How does a small protein hold on to a surface that is greasy in one place and charged in the next? The target is a SOUL heme-binding protein from bacteria, and the site offers the aromatic rings of F67, F75 and W188, the nonpolar surfaces of P187, I190, P191 and L193, and, close by, the charges of E60, R63, R72 and R96. A binder has to cover the first group without mishandling the second.

The target's sequence: MLKHVAALASTLALSACSVFGVRSGTEEPRFEALGTEAGLEFRRYAPRLAAETVVPAPEEAARSEGFSRLARYIFGGNQGSARIAMTAPVAQDSMRIAMTAPVAQAATPSGYRIRFFLPAALRDPPAPLDARVTVVEVPAETVAVQRFTGLPSPEAVAEARRRLEAALPATRWVAAGEAVAWFYDPPWTIPALRRNEVAVPVVPR

The binder is a three-helix miniprotein of 76 residues, and its starting sequence is: QLTLDERVDLLLREAAARKRALRERGDEEAIARLVDEALERHRRINKEFFPEFMDDEPLVKGDSEEEREALLRMTR

Predicted complex (target, then binder):
């Protein structure tokens, strides 16, 4: 029993980039749990840094393209430290950044906004080489959360959003912003194992 | 051109239909082979869409077992 648990944990640590979405090896933004009301979970998040891109495409295509842009950023598509570049003869070092969960998706007038949250320890993220990628701060917020599993089709995301919105009036919270979808497993995870959420910013009544 | 999710959905619907037919015959060994085939096809589709993130290394044993179990339970 203990040996099998230790072996799995060791495998996760050794293969974090290639085993994205495994339960214990991927960093998630920290939050204060505020409890459950009407079947919704409530969480308080501190400010977070994210790499962001807006893709002018239909939802599923935008999700795939956005994921690829941001993955390239964290795996070396960036400028790295300027001080290293000043001491190196000709090379500018790139930085590999650990992937976190979830990947965030929101509709905008210009297409779909895709975000990777950056590791909490990364306080000065490198500039992206891809002009379509920016680093942003996501402000502190309290959110209502509706979980759902499976392939996060546009219809599944919309249904989870509707369930959240229908339950919210029975709580002490009021919607204060637009819904965001959170996908905790990478696109290469089989649908039955995918963990997803819809989150809506809230304030007290 | 089909998206990744559409390709995977078609794969899984086809596998579910074939599994149902094999279960009616009680052919558990063929079901096991079907599940392995579906996992391999799924890996190939994902490598096509995300070649930078998919290597040729074998799946982690624990992850492979969880995925296999999920496919065995599909449409039952």
């Amino acid at each position: 029993m203990l040996k099998h648990v230790a072996a799995l944990a060791s495998t996760l640590a050794l293969s974090a980039c290639s085993v994205f979405g495994v339960r214990s090896g991927t960093e998630e933004p920290r939050f204060e749990a505020l409890g459950t009301e009407a079947g919704l979970e409530f969480r308080r998040y501190a400010p977070r840094l994210a790499a962001e891109t807006v893709v002018p495409a239909p939802e599923e295509a935008a999700r795939s393209e956005g994921f690829s842009r941001l993955a390239r950023y964290i795996f070396g598509g960036n400028q790295g430290s300027a001080r290293i570049a000043m001491t190196a003869p000709v090379a500018q070092d790139s930085m590999r950044i650990a992937m976190t969960a979830p990947v965030a998706q929101a509709a905008t007038p210009s297409g779909y906004r895709i975000r990777f949250f950056l590791p909490a320890a990364l306080r000065d993220p490198p500039a992206p080489l891809d002009a379509r990628v920016t680093v942003v701060e996501v402000p502190a917020e309290t959110v209502a959360v509706q979980r759902f599993t499976g392939l996060p089709s546009p219809e599944a995301v919309a249904e989870a959003r509707r369930r959240l919105e229908a339950a919210l009036p029975a709580t002490r919270w009021v919607a204060a912003g637009e819904a965001v979808a959170w996908f905790y497993d990478p696109p290469w995870t089989i649908p039955a194992l995918r963990r997803n959420e819809v989150a809506v910013p809230v304030v007290p009544r | 051109q089909l998206t990744l999710d559409e390709r995977v959905d078609l794969l899984l619907r086809e596998a579910a239909a074939r599994k149902r037919a094999l279960r009616e015959r009680g052919d558990e060994e063929a079901i096991a082979r079907l599940v392995d085939e579906a996992l391999e096809r799924h890996r190939r589709i994902n490598k096509e869409f995300f070649p930078e993130f998919m290597d040729d290394e074998p799946l982690v044993k624990g992850d492979s077992e969880e995925e296999r179990e999920a496919l065995l339970r599909m449409t039952r």

Nobody has made or tested any of these binders; the structures and the effects on binding are all computed predictions. Each variant is built from the incumbent, the best design so far, and replaces it only if it is predicted to bind better.

Is the T3->I, E67->P variant a stronger binder? T3 sits in the loop before helix 1, E67 on helix 3.

Result: No, it is predicted to be a weaker binder, and the incumbent stays. T3 only grazes the target's E60, while E67 lies against I190 and L193. The variant has no reliable modelled placement, so its new contacts can't be read. Proline tends to disrupt helices, which may matter at 67, but the pair isn't separated.

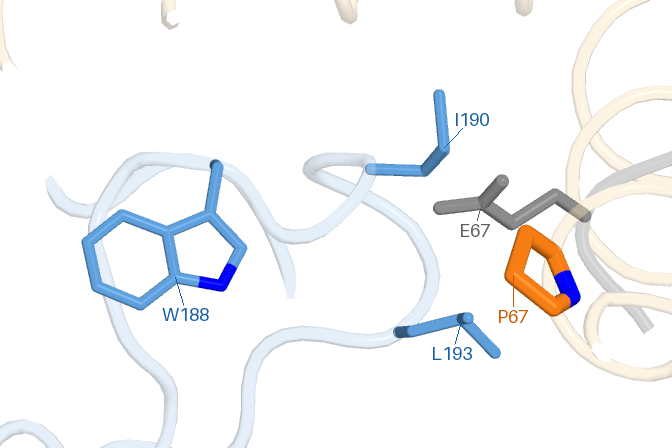
E67->P in close-up, old side chain gray and new one orange, with the target's W188, I190 and L193 in blue. The close-ups each come from a single predicted structure, whose polar contacts are dashed; only those that persist from model to model count as bonds in the text.

If it isn't too much trouble, could you let me know whether N46->E, on helix 2, is likely to hurt the interaction with the target?

Result: Yes, it likely hurts it badly, and the incumbent stays. N46 rests against the target's W188. With glutamate there, the model no longer places the binder reliably. Perhaps a full negative charge suits this aromatic neighbor less well than a neutral amide does.

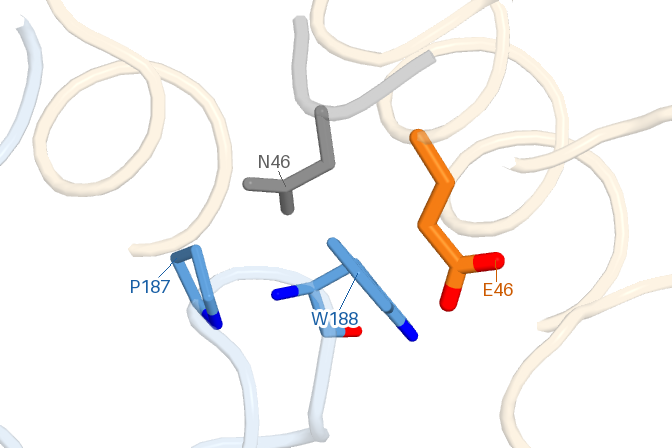
N46->E in close-up, beside the target's P187 and W188.

I only have budget for variants that improve binding. Does D5->Y with L71->V qualify? Position 5 is on helix 1, position 71 on helix 3.

Result: It qualifies; predicted binding goes up, and both mutations are carried forward. D5 touches L151 but sets a negative charge near the target's E60, also negative. Y5 removes that charge, hydrogen-bonds to R63, and lies against E60, L151, P152 and S153; its backbone also bonds to E60. V71 keeps only the slight touch on I190 that L71 had. The contacts point towards position 5, though the two mutations are never separated.

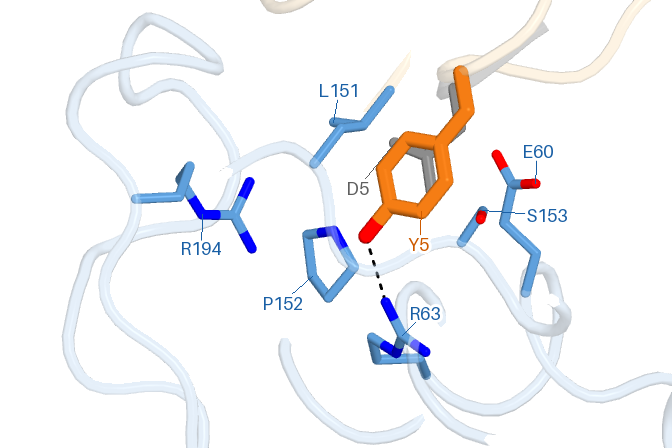
D5->Y in close-up, with the target's E60, R63, L151, P152, S153 and R194.

How does the L4->Y variant, changed on helix 1, bind the target compared with the incumbent?

Result: It is predicted to bind more weakly, so L4 stays. Y4 gains contact with P187 and a hydrogen bond to its backbone, and H42 and N46 gain bonds to the backbone of W188. But the whole pose shifts, and T3 and Y5 lose their hydrogen bonds to E60. The larger side chain probably forces a trade that doesn't pay.

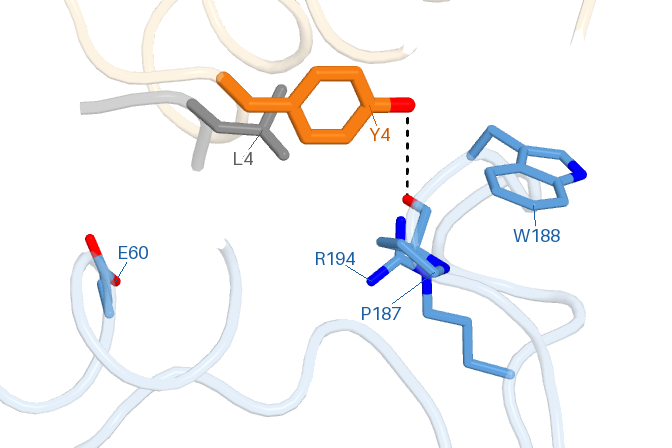
L4->Y in close-up, with the target's E60, P187, W188 and R194.

Is the D9->E variant, also on helix 1, a stronger binder?

Result: Yes, it is predicted to be stronger, and E9 joins the incumbent. D9 has no steady contact with the target; E9 reaches L151. The charge is unchanged, so the likely reason is length: glutamate is one carbon longer.

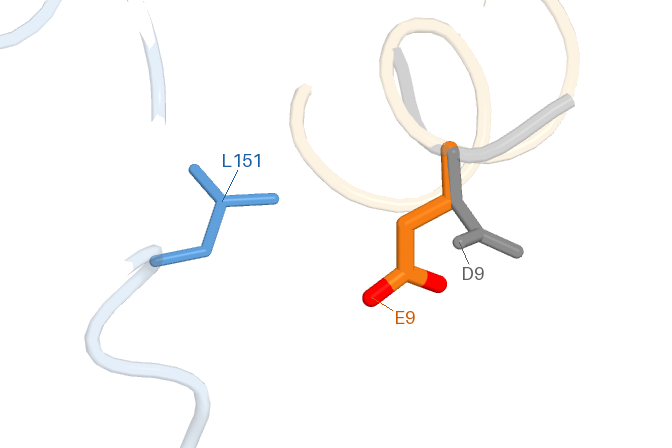
D9->E in close-up, beside the target's L151.

Would L4->D together with M74->F be likely to hurt the interaction? M74 lies in the loop after helix 3.

Result: Yes, it likely does serious harm, and the incumbent stays. L4 bonds to E60 through its backbone, and M74 covers I190, P191 and A192. The variant has no dependable pose. Aspartate may bring an unwelcome negative charge near E60, but the share due to M74->F is unknown.

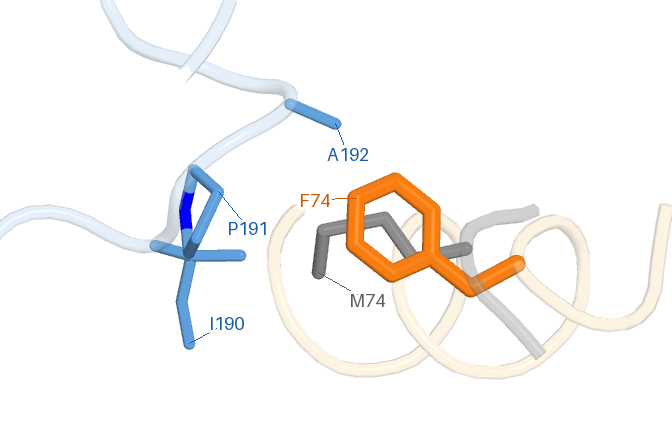
M74->F in close-up, laid onto the earlier design's pose, with the target's I190, P191 and A192.

With budget only for improvements, does E52->Q with R73->H qualify? E52 is in the loop after helix 2, R73 at the end of helix 3.

Result: It doesn't; predicted binding goes down, and neither mutation is kept. E52 forms a salt bridge with the target's R72. Glutamine is neutral, so Q52 can't, and it only brushes S68 and R72. R73 also loses its faint touch on A192 and L193, so the blame can't be assigned for certain.

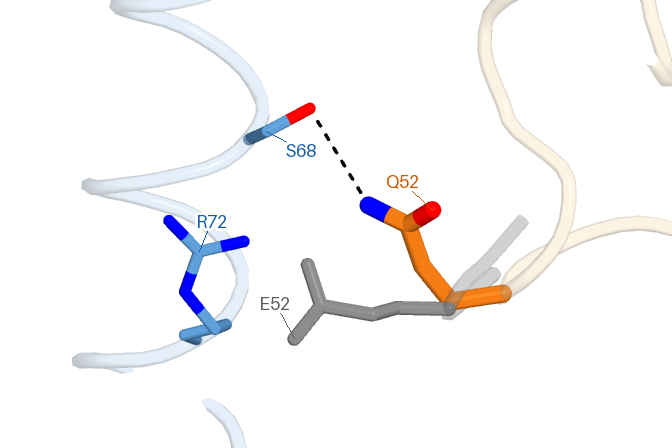
E52->Q in close-up, with the target's S68 and R72.

Describe how the E52->Y variant binds compared with the incumbent.

Result: It is predicted to bind far more weakly, and E52 stays. This time position 52 changes alone. Y52 merely skims R72 and the salt bridge is gone, as expected of an uncharged side chain. The backbone bond from L4 to E60 disappears too.

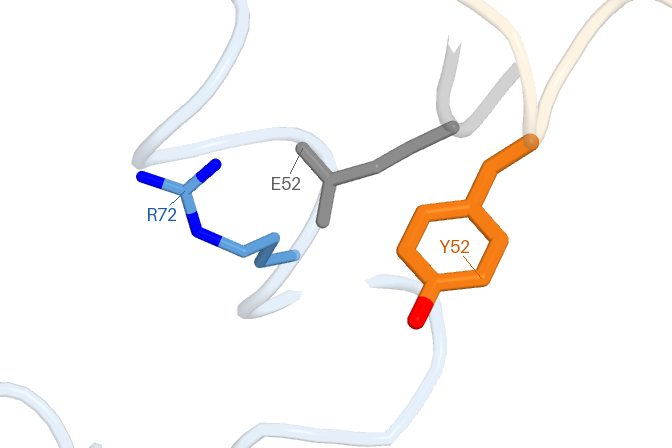
E52->Y in close-up, beside the target's R72.

Is the Y5->S, F50->P variant a stronger binder? F50 sits in the same loop as E52.

Result: No, it is predicted to be much weaker, and the incumbent stays. Y5 holds E60 and R63, while F50 fills in against S64, F67, P187 and W188. The variant removes two aromatic rings at once and loses any trustworthy pose. Which loss costs more can't be told.

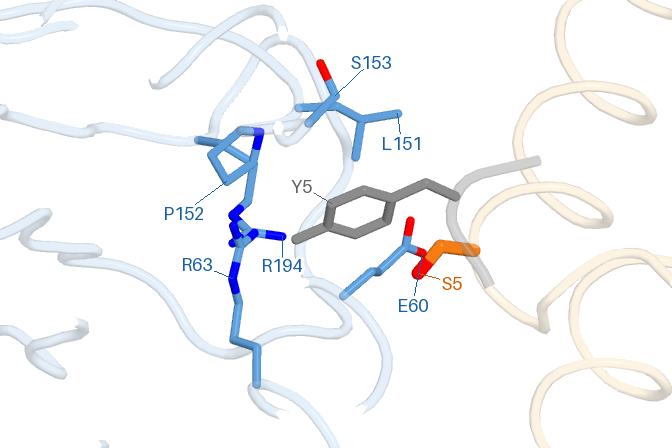
Y5->S in close-up, laid onto the earlier design's pose, with the target's E60, R63, L151, P152, S153 and R194.

Is P58->E, in the loop before helix 3, likely to hurt the interaction?

Result: No, it should actually help, and E58 is carried forward. The contacts explain this only in part. P58 touches W188, and E58 touches nothing steadily. Meanwhile V60 gains contact with W188 and V71 with I190, so the benefit may come through these neighbors.

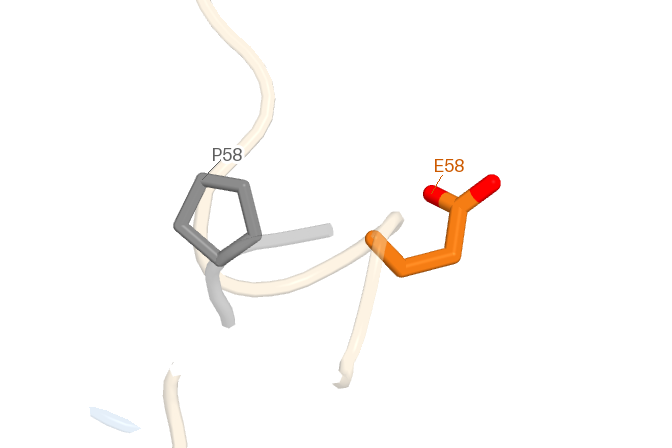
P58->E in close-up, the old binder laid onto the new pose, with no target residue close enough to be drawn.

Does Y5->N with E52->I qualify as an improvement worth paying for?

Result: It doesn't; predicted binding goes down, and both mutations are dropped. N5 still hydrogen-bonds to E60 and touches L151, but loses R63, P152 and S153. I52 is nonpolar and can't pair with R72. Both changes remove contacts, so neither can be singled out.

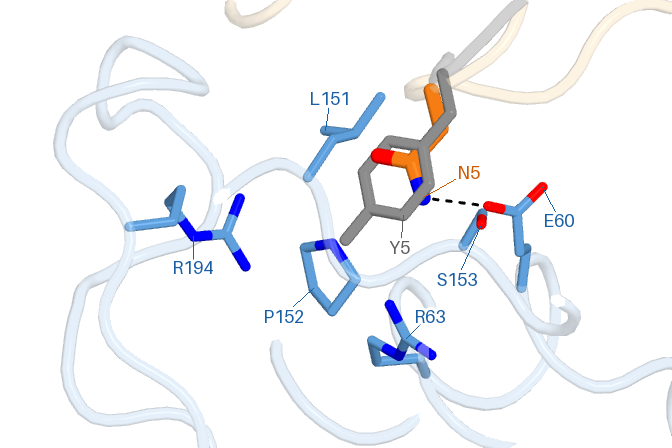
Y5->N in close-up, with the target's E60, R63, L151, P152, S153 and R194.

How does the T3->D variant bind compared with the incumbent?

Result: It is predicted to bind far more weakly, and T3 stays. In the incumbent, T3 hydrogen-bonds to E60 and lies against it. D3 instead sets a negative charge near that negative residue, and repulsion is the likely reason.

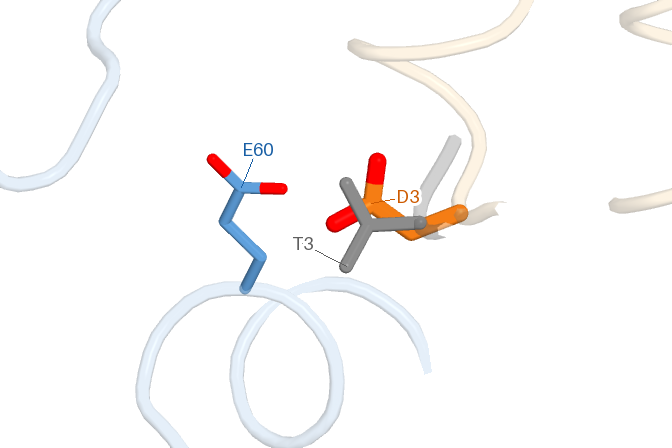
T3->D in close-up, beside the target's E60.

Is the L11->H, E66->M variant a stronger binder? L11 is on helix 1, E66 on helix 3.

Result: Yes, it is predicted to be stronger, and both mutations are carried forward. The contacts don't settle why. Position 11 has no steady contact before or after, and position 66 meets L193 either way, though methionine is arguably a better match for leucine than a charged side chain is. H42 gains a bond to the backbone of W188, while T3, V71 and M74 each lose a contact.

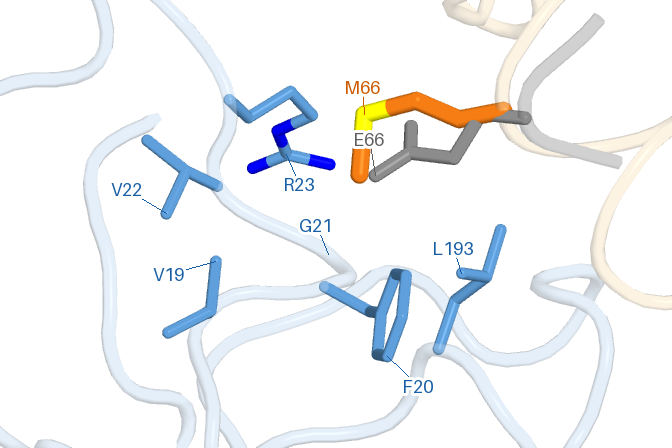
E66->M in close-up, with the target's V19, F20, G21, V22, R23 and L193.

Could L4->V with Y5->R hurt the interaction?

Result: Yes, it likely hurts it severely, and the incumbent stays. L4 now only skirts E60 and S64, while Y5 keeps its full set of contacts. No reliable pose emerges for the variant. Arginine might seem a good partner for E60, but it also brings positive charge towards R63. The two mutations remain entangled.

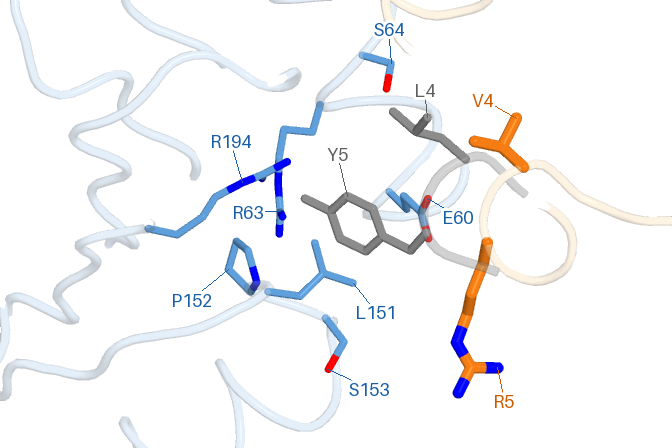
Y5->R and L4->V in close-up, laid onto the earlier design's pose, with the target's E60, R63, S64, L151, P152, S153 and R194.

Does Y5->V with D56->E qualify? D56 is in the loop before helix 3.

Result: It doesn't; predicted binding drops sharply, and neither is kept. V5 still touches E60 and L151 but can't replace the hydroxyl's bond to R63. D56 has a salt bridge with R96, which E56 loses despite carrying the same charge. Either loss could matter.

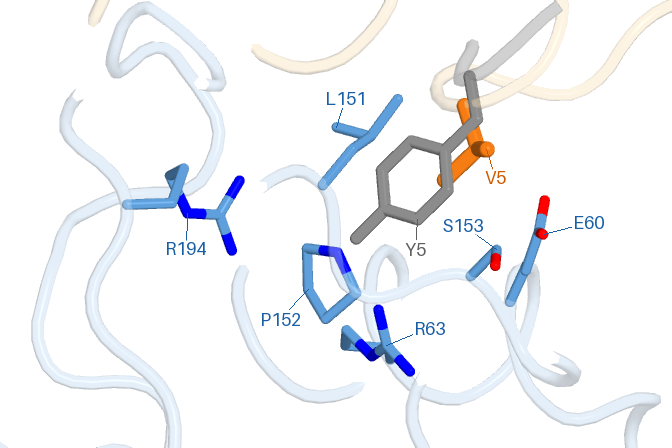
Y5->V in close-up, with the target's E60, R63, L151, P152, S153 and R194.

Finally, how does the F50->M, E67->M variant bind compared with the incumbent?

Result: It is predicted to bind far more weakly, and the incumbent stands. F50 meets S64, F67, P187 and W188; E67 just reaches L193. The variant has no reliable pose. Methionine is nonpolar but not aromatic, which may be why it fails to stand in for F50, though E67->M could contribute.

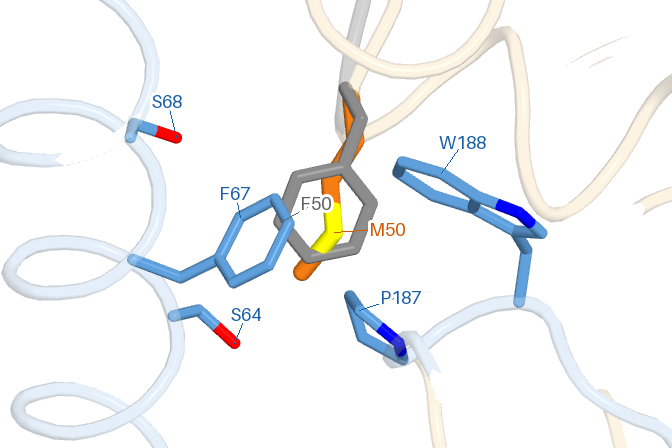
F50->M in close-up, laid onto the earlier design's pose, with the target's S64, F67, S68, P187 and W188.

The best design is therefore the L11->H, E66->M variant, which also carries D5->Y, L71->V, D9->E and P58->E. It is predicted to bind far better than the starting design.

The final sequence: QLTLYERVELHLREAAARKRALRERGDEEAIARLVDEALERHRRINKEFFPEFMDDEELVKGDSEMEREAVLRMTR

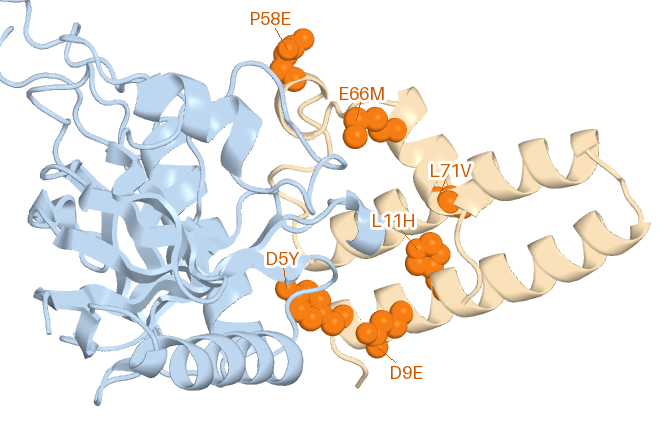
The whole final complex, target pale blue and binder pale orange, with the side chains that differ from the start as orange spheres.

What does this target want from a binder? Near E60, the predictions favor avoiding added negative charge: T3->D fails on its own, and tyrosine does better than aspartate at position 5, within a pair. Y5 looks like an anchor, since serine, asparagine, arginine and valine all lose there, though always alongside another mutation. L4 is best left alone; tyrosine fails by itself, aspartate and valine in pairs.

Against R72, the predictions favor a negative side chain at 52. Tyrosine loses alone, and glutamine and isoleucine lose in pairs. D56 plays a similar part with R96, on thinner evidence. At position 9, glutamate's extra length helps it reach L151.

Around W188, a neutral N46 is favored over glutamate, and an aromatic F50 over proline or methionine, the latter two judged only in pairs. V8, L12 and L39 supply nonpolar contact with P191 and I190, and F53 covers F75 and W188, but none of these four was varied. M66 and E58 belong to the best design, yet their contacts explain little of the gain. Above all, the predictions favor greasy side chains over the greasy patch, opposite charges facing R72 and R96, and no new negative charge beside E60.